User: The target is inosine 5-monophosphate dehydrogenase from Zetaproteobacteria.

Target sequence: MLVKNIMVTDAVIAHVDDAVGDVLEKMRSASLRMVPVIDQNRHVVGVISTHTILEKTVPNYIVSGDLNQISYAPDLGILRKQYDVIACEKASEIMDPKPLTVGEEESLLSVAAAMITYTKHEYAVVIDAQHHLLGVVSAGDILDRLKLTEQGGDDA

Starting binder: SMTIAELMELLRAIRSAIDEIFEKLFWNGIDSPELIRQYLFFSRRYEEVREELARRLAEESARRSSSQ

Backbone model:
């Protein structure tokens, strides 16, 4: 079973100059957790995911501080304010510039291993030899397919 | 101990929990320190499970290479 057999080929995308707020609204309205970012040459150059946004909005001082003292922190609206700031930025400025990319002829198991090892977004972007977008595949899509195969002969 | 498939299921469940926190914080307007605590907790748990799963996959690959 190859990734091209299960990938989503009509994926929702963002362009490098899109406002992140517009990208997030597309994600919200389509119930998507990740979108690839493409440039003017149709190359895949990054990914924006809910994980990307959380990393950019949760301040490092909260991560390094005492969790029990968060309630004593300044105005808790700072997360919303940071979200609004990044929503005005370009996709290229906010994206993770190192998406997991794979070829369409890769096996599902190979792509699943790569997702676990190399990405925090749980998606792979499928590309051709010119680095153009062919599709996207989620870890959930792969796992669901591998479970169907296991019904015929489980091998843990 | 959990199988590789069970670890993958756990990883998905943790990611789903993190995505729900994102939706509450930014799309549903729920702004609470408890959501931040939950995010940090699940983020650490995610990385622990991912590292264990990566370790198990490396061991399985080594085992298959030597069992001929």
């Amino acid at each position: 079973m190859l990734v091209k057999n299960i990938m989503v080929t009509d994926a929702v995308i963002a362009h490098v100059d899109d406002a992140v707020g517009d990208v997030l609204e597309k994600m919200r309205s389509a119930s998507l957790r990740m979108v690839p970012v493409i440039d003017q040459n149709r190359h895949v150059v990054g990914v924006i995911s809910t994980h990307t946004i959380l990393e950019k909005t949760v301040p490092n001082y909260i991560v390094s501080g005492d969790l029990n003292q968060i309630s004593y922190a300044p105005d808790l609206g700072i997360l919303r304010k940071q979200y609004d700031v990044i929503a005005c930025e370009k996709a290229s400025e906010i994206m993770d510039p190192k998406p997991l990319t794979v070829g369409e002829e890769e096996s599902l198991l190979s792509v699943a291993a790569a997702m676990i090892t190399y990405t925090k977004h749980e998606y792979a972007v499928v590309i051709d030899a010119q680095h153009h977008l062919l599709g996207v595949v989620s870890a959930g899509d792969i796992l669901d397919r591998l479970k169907l195969t296991e019904q015929g002969g489980d091998d843990a | 101990s959990m199988t590789i498939a069970e670890l993958m299921e756990l990883l998905r469940a943790i990611r789903s929990a993190i995505d729900e926190i994102f939706e509450k914080l930014f799309w549903n307007g729920i702004d609470s320190p408890e959501l931040i605590r939950q995010y940090l907790f699940f983020s650490r748990r995610y990385e622990e499970v991912r590292e264990e799963l990566a370790r198990r996959l490396a061991e399985e690959s080594a085992r298959r290479s030597s069992s001929q």

Reply: Every structure and every verdict on binding here is a prediction from a modeled interface, not a measurement.

User: What do M8→F and R15→F do in the binder's first helix?

Reply: Their predicted effect is negative. Binder position 8 shifts from target L143 to A112 and I116. Binder R15 hydrogen-bonds to target H51 and the K120 backbone, whereas F15 only rests against E122, and binder Y46 loses its hold on that glutamate. The lost hydrogen bonds may be the cost, but the mutations are not tested separately.

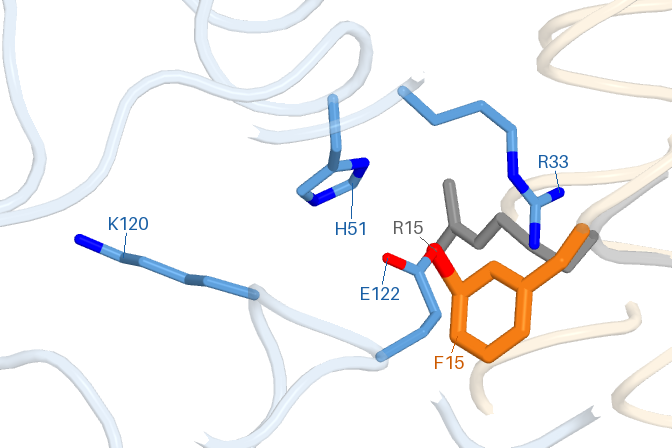
R15→F, with the old side chain in gray, the new one in orange, and target R33, H51, K120 and E122 in blue. Dashes in these pictures mark polar contacts in a single prediction; the discussion ignores those that don't recur across predictions.

User: What about F26→H in the same helix?

Reply: It is computed to be strongly unfavorable. Binder F26 lies against target T57, L79 and Y83, its backbone hydrogen-bonded to R80. With histidine, the binder cannot be placed reliably. A smaller, more polar ring probably suits this largely hydrophobic patch poorly.

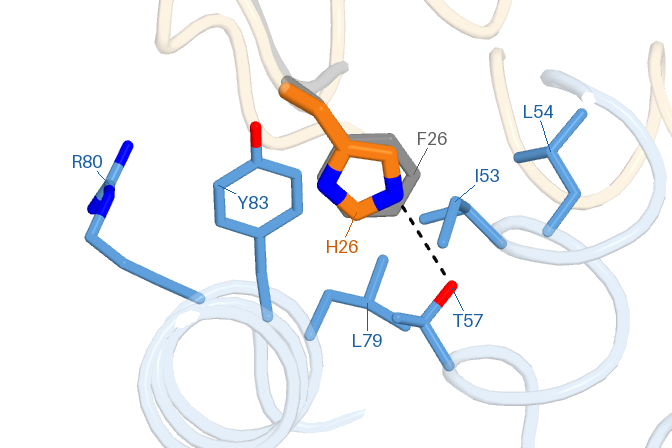
F26→H beside target T57, L79, R80 and Y83.

User: And F22→I, a turn earlier?

Reply: The predicted effect is strongly negative. Binder F22 covers target T50, I53 and L54, and the variant has no dependable bound arrangement. Isoleucine is hydrophobic too, so the ring's size and flat shape seem to matter.

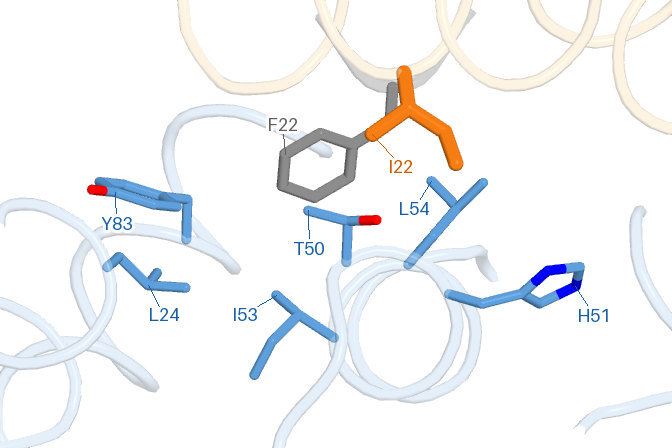
F22→I near target T50, I53 and L54.

User: What if F22→I comes with Y39→V in the second helix?

Reply: That pair is also computed to be strongly unfavorable. It removes the binder's F22 ring along with the Y39 ring that meets target L54 and V58, and the new contacts are uncertain. F22→I is damaging alone, so this says little about the valine.

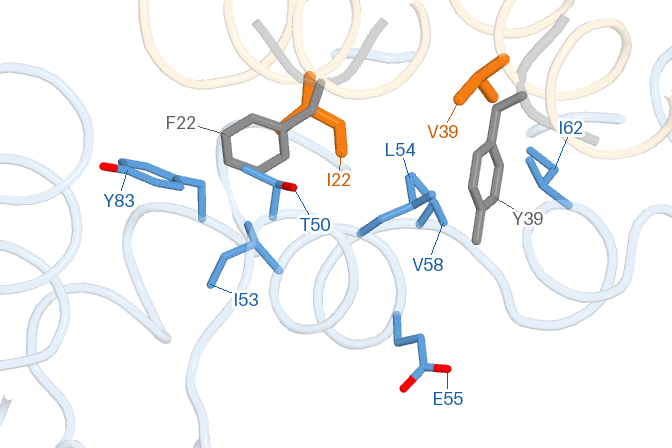
F22→I and Y39→V with target T50, I53, L54 and V58.

User: How does E9→A fare in the first helix?

Reply: The predicted effect is about neutral, so the working design remains the starting sequence. Binder E9 leans on target L143 and forms a salt bridge with K147, while alanine only grazes them. That bridge appears dispensable, as exposed charge pairs often are.

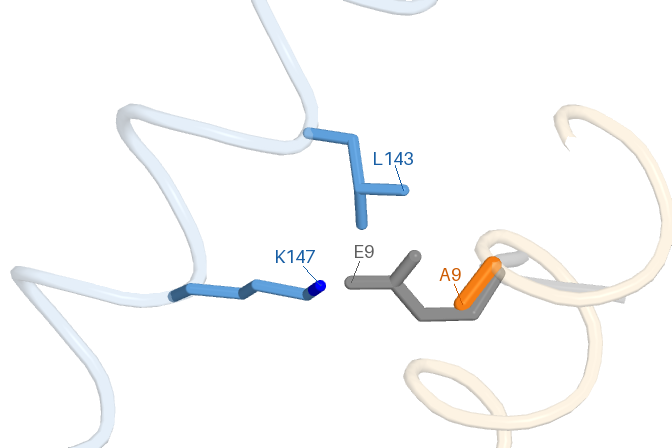
E9→A opposite target L143 and K147.

User: And L40→P in the second helix?

Reply: The prediction is essentially unchanged, and the mutation is not kept. Binder L40 touches target I62, V63 and L67; proline retains I62 and L67. Proline usually strains a helix, and the contacts do not explain why no penalty appears.

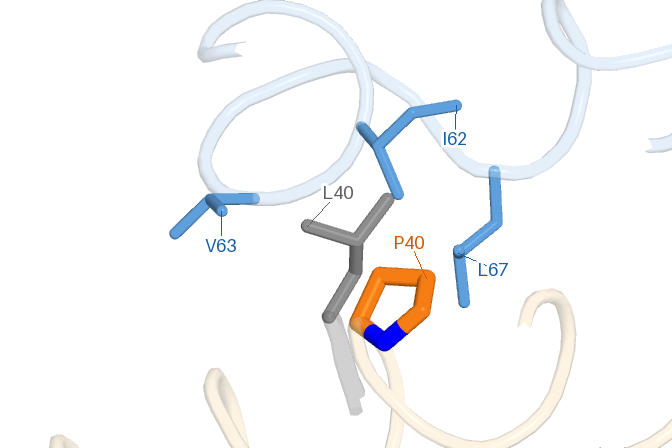
L40→P alongside target I62, V63 and L67.

User: What happens with W27→F, late in the first helix?

Reply: A strongly negative effect is predicted. Binder W27 sits against target M27 and R28 and hydrogen-bonds to Y83, whereas the variant yields no trustworthy complex. Phenylalanine is smaller and lacks the indole NH, and either difference could matter.

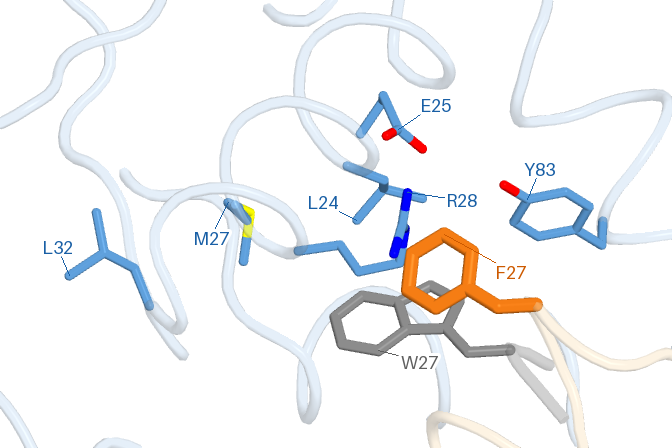
W27→F among target M27, R28 and Y83.

User: How about A5→R with F26→M?

Reply: Together they are computed to be strongly unfavorable. Binder A5, early in the first helix, only brushes target E150, while F26 nestles against T57, L79 and Y83. The variant's placement is too uncertain to interpret. Losing the ring is the likelier cause, though the arginine may contribute.

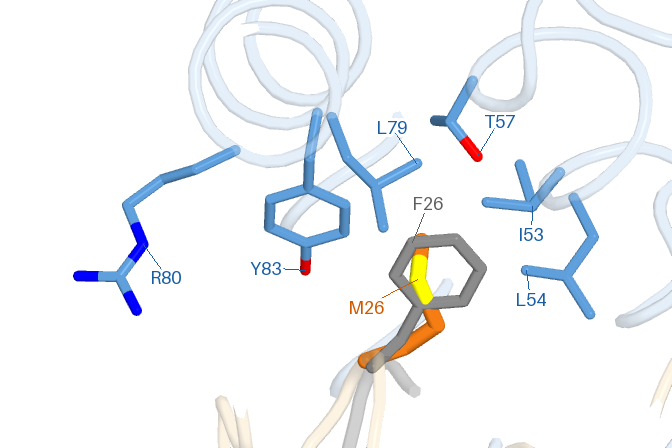
F26→M with target T57, L79, R80 and Y83.

User: And F26→V alone?

Reply: Its predicted effect is strongly negative, with no reliable binding geometry. Valine is nonpolar but probably too short to span target T57, L79 and Y83. Alongside the histidine variant, this suggests the position needs both bulk and hydrophobicity.

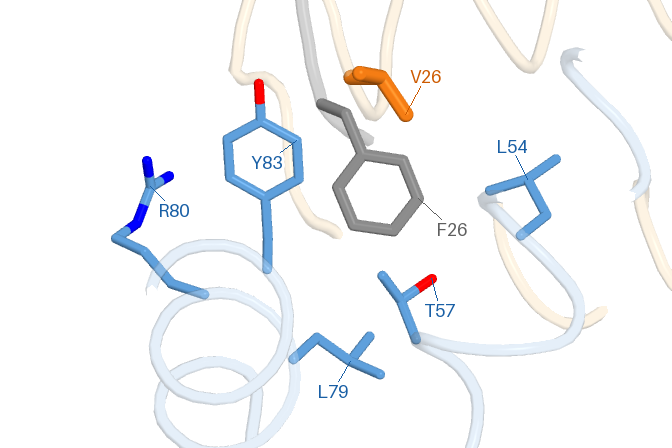
F26→V facing target T57, L79, R80 and Y83.

User: What do F22→Y and L57→F do together?

Reply: This variant is computed to be strongly unfavorable. Binder F22 contacts target T50, I53 and L54, and binder L57, far along the second helix, contacts target I116. Neither replacement can be located with confidence. There may be no room for tyrosine's hydroxyl, but the bulkier F57 could also be responsible.

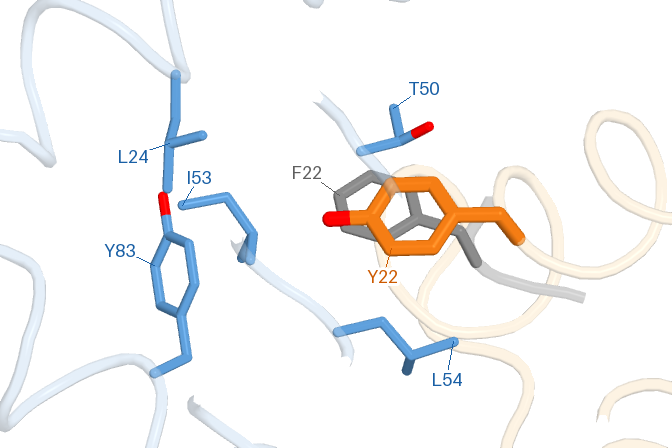
F22→Y next to target T50, I53, L54 and Y83.

User: What about R12→H in the first helix?

Reply: The predicted effect is positive, and this variant becomes the working design. Binder R12 lies over target G140 and L143 and forms a salt bridge with D144. Histidine keeps that packing and trades the bridge for a hydrogen bond to target E122, while binder E9 slips off target L143. A compact polar ring may fit here better than a long, flexible arginine.

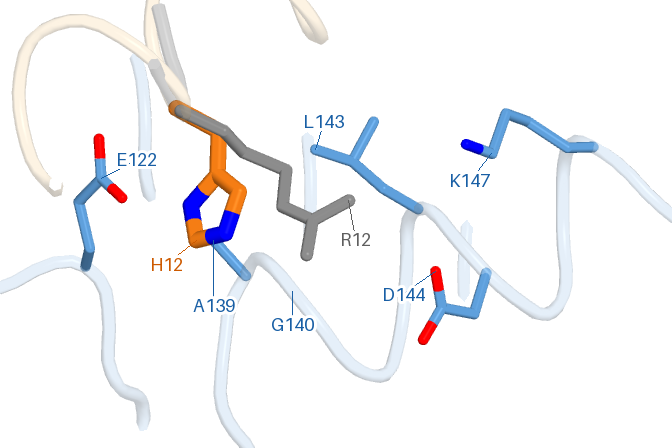
R12→H amid target E122, G140, L143 and D144.

User: On that background, how do D19→S and I36→V fare?

Reply: They are computed to be unfavorable. In the binder's first helix, S19 still touches target R33 and hydrogen-bonds to T50, but lacks aspartate's salt bridge to R33. In the second, I36 meets target P74 and L79, whereas valine only skims I62, L76 and L79. Binder E9 and F22 gain contacts with target L143 and Y83, respectively. The lost charge, the shorter side chain or both could explain the decline.

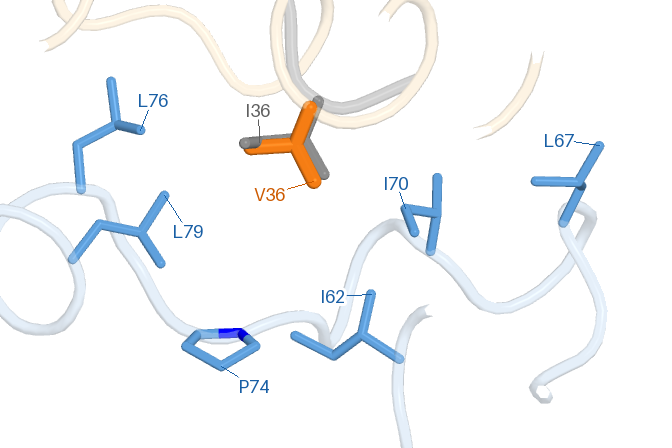
I36→V near target I62, P74, L76 and L79.

User: And Y39→F with E47→A, both in the second helix?

Reply: Here the predicted effect is strongly negative. Binder F39 meets target L54 and V58 just as tyrosine does, and position 47 has no consistent target partner before or after. Binder I36 loses target L79, while binder R15 and R50 gain hydrogen bonds to target T50 and the T119 backbone, respectively. These contacts do not explain so large a drop.

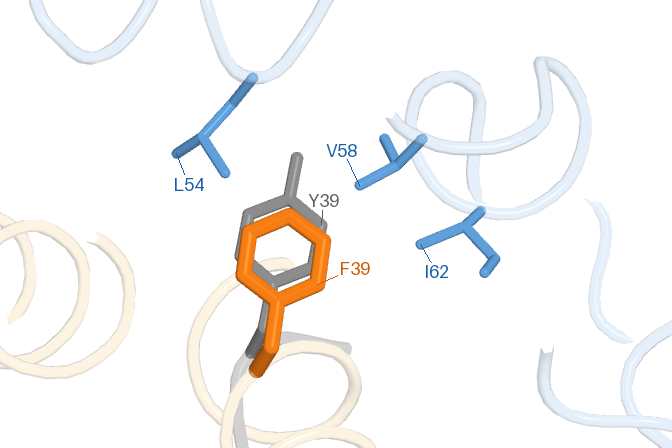
Y39→F beside target L54, V58 and I62.

User: What does Y39→R do by itself?

Reply: Arginine is computed to be strongly unfavorable. It keeps tyrosine's contact with target L54 but loses V58. A charged group is probably a poor match for this nonpolar surface.

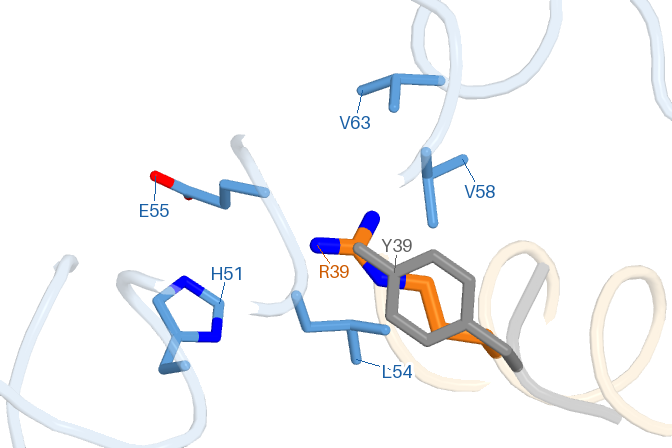
Y39→R with target L54, E55, V58 and V63.

User: How about L11→K in the first helix with Y39→L?

Reply: The pair is computed to be favorable, and both mutations join R12→H in the working design. Binder L11 hardly reaches target I116 and E122, whereas lysine forms a salt bridge with E122. Binder L39 keeps target L54 and V58 and adds I62. Elsewhere, binder L25 replaces D31 against target L76, and binder F26 and the I30 backbone gain contacts with target R80. Charge pairing and broader hydrophobic packing are both plausible reasons, but neither mutation is isolated.

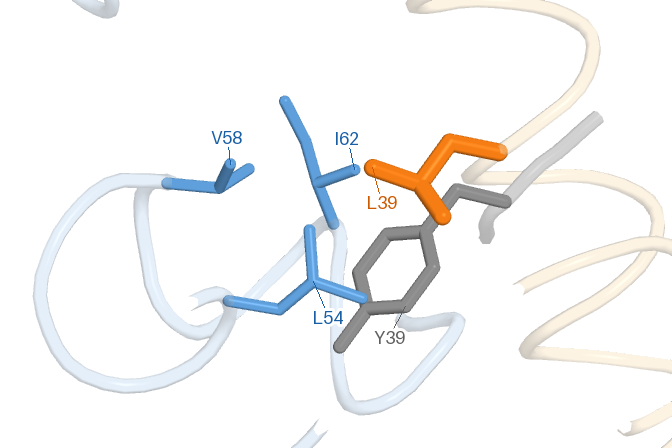
Y39→L against target L54, V58 and I62.

User: What comes of A5→M with W27→L?

Reply: Their predicted effect is negative, so neither is kept. Binder M5 reaches target L146, where alanine has no steady partner. Binder L27 still touches target R28 but lacks tryptophan's contact with M27 and its hydrogen bonds to R28 and Y83. Binder H12, L25 and F26 also lose target L143, L76 and T57, respectively, although binder L40 gains target Y61. Removing the indole may loosen the wider interface, though methionine's share is unknown.

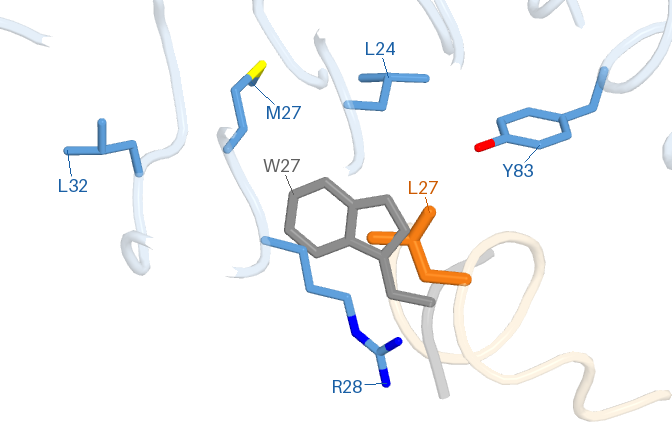
W27→L near target M27, R28 and Y83.

User: Which design is best overall?

Reply: The one carrying L11→K, R12→H and Y39→L. It is computed to be far more favorable than the start, with a confidently modeled interface.

Final binder: SMTIAELMELKHAIRSAIDEIFEKLFWNGIDSPELIRQLLFFSRRYEEVREELARRLAEESARRSSSQ

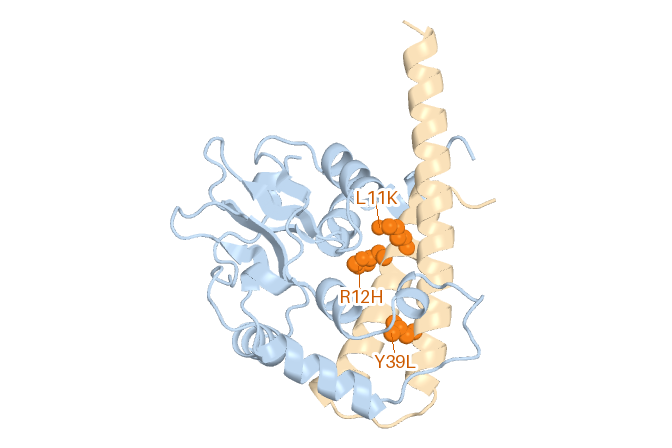
The final complex, with the target in pale blue, the binder in pale orange, and side chains that differ from the start as orange spheres.

User: What does this target want from a binder?

Reply: The predictions favor an aromatic cluster on the binder's first helix: F22 against target T50, I53 and L54, F26 against T57, L79, R80 and Y83, and W27 against M27 and R28 with a hydrogen bond to Y83. Every variant altering these rings is computed to be unfavorable, usually strongly.

Earlier in that helix, they favor polar partners: binder K11 paired with target E122, R15 beside H51 and K120, and D19 paired with R33, although the evidence for each comes from double mutations. Binder H12 is favorable as a single mutation. In the final model it rests on target A139, G140 and L143 without the E122 hydrogen bond, so its fit may matter more than that bond.

On the second helix, the favored design sets hydrophobic I36, L39 and L40 against the target surface around L54, V58, I62, L67 and L79. Binder positions 9 and 40 tolerate the substitutions tried. The predictions argue against shrinking the aromatic cluster or making it more polar, placing arginine at 39, or combining Y39→F with E47→A.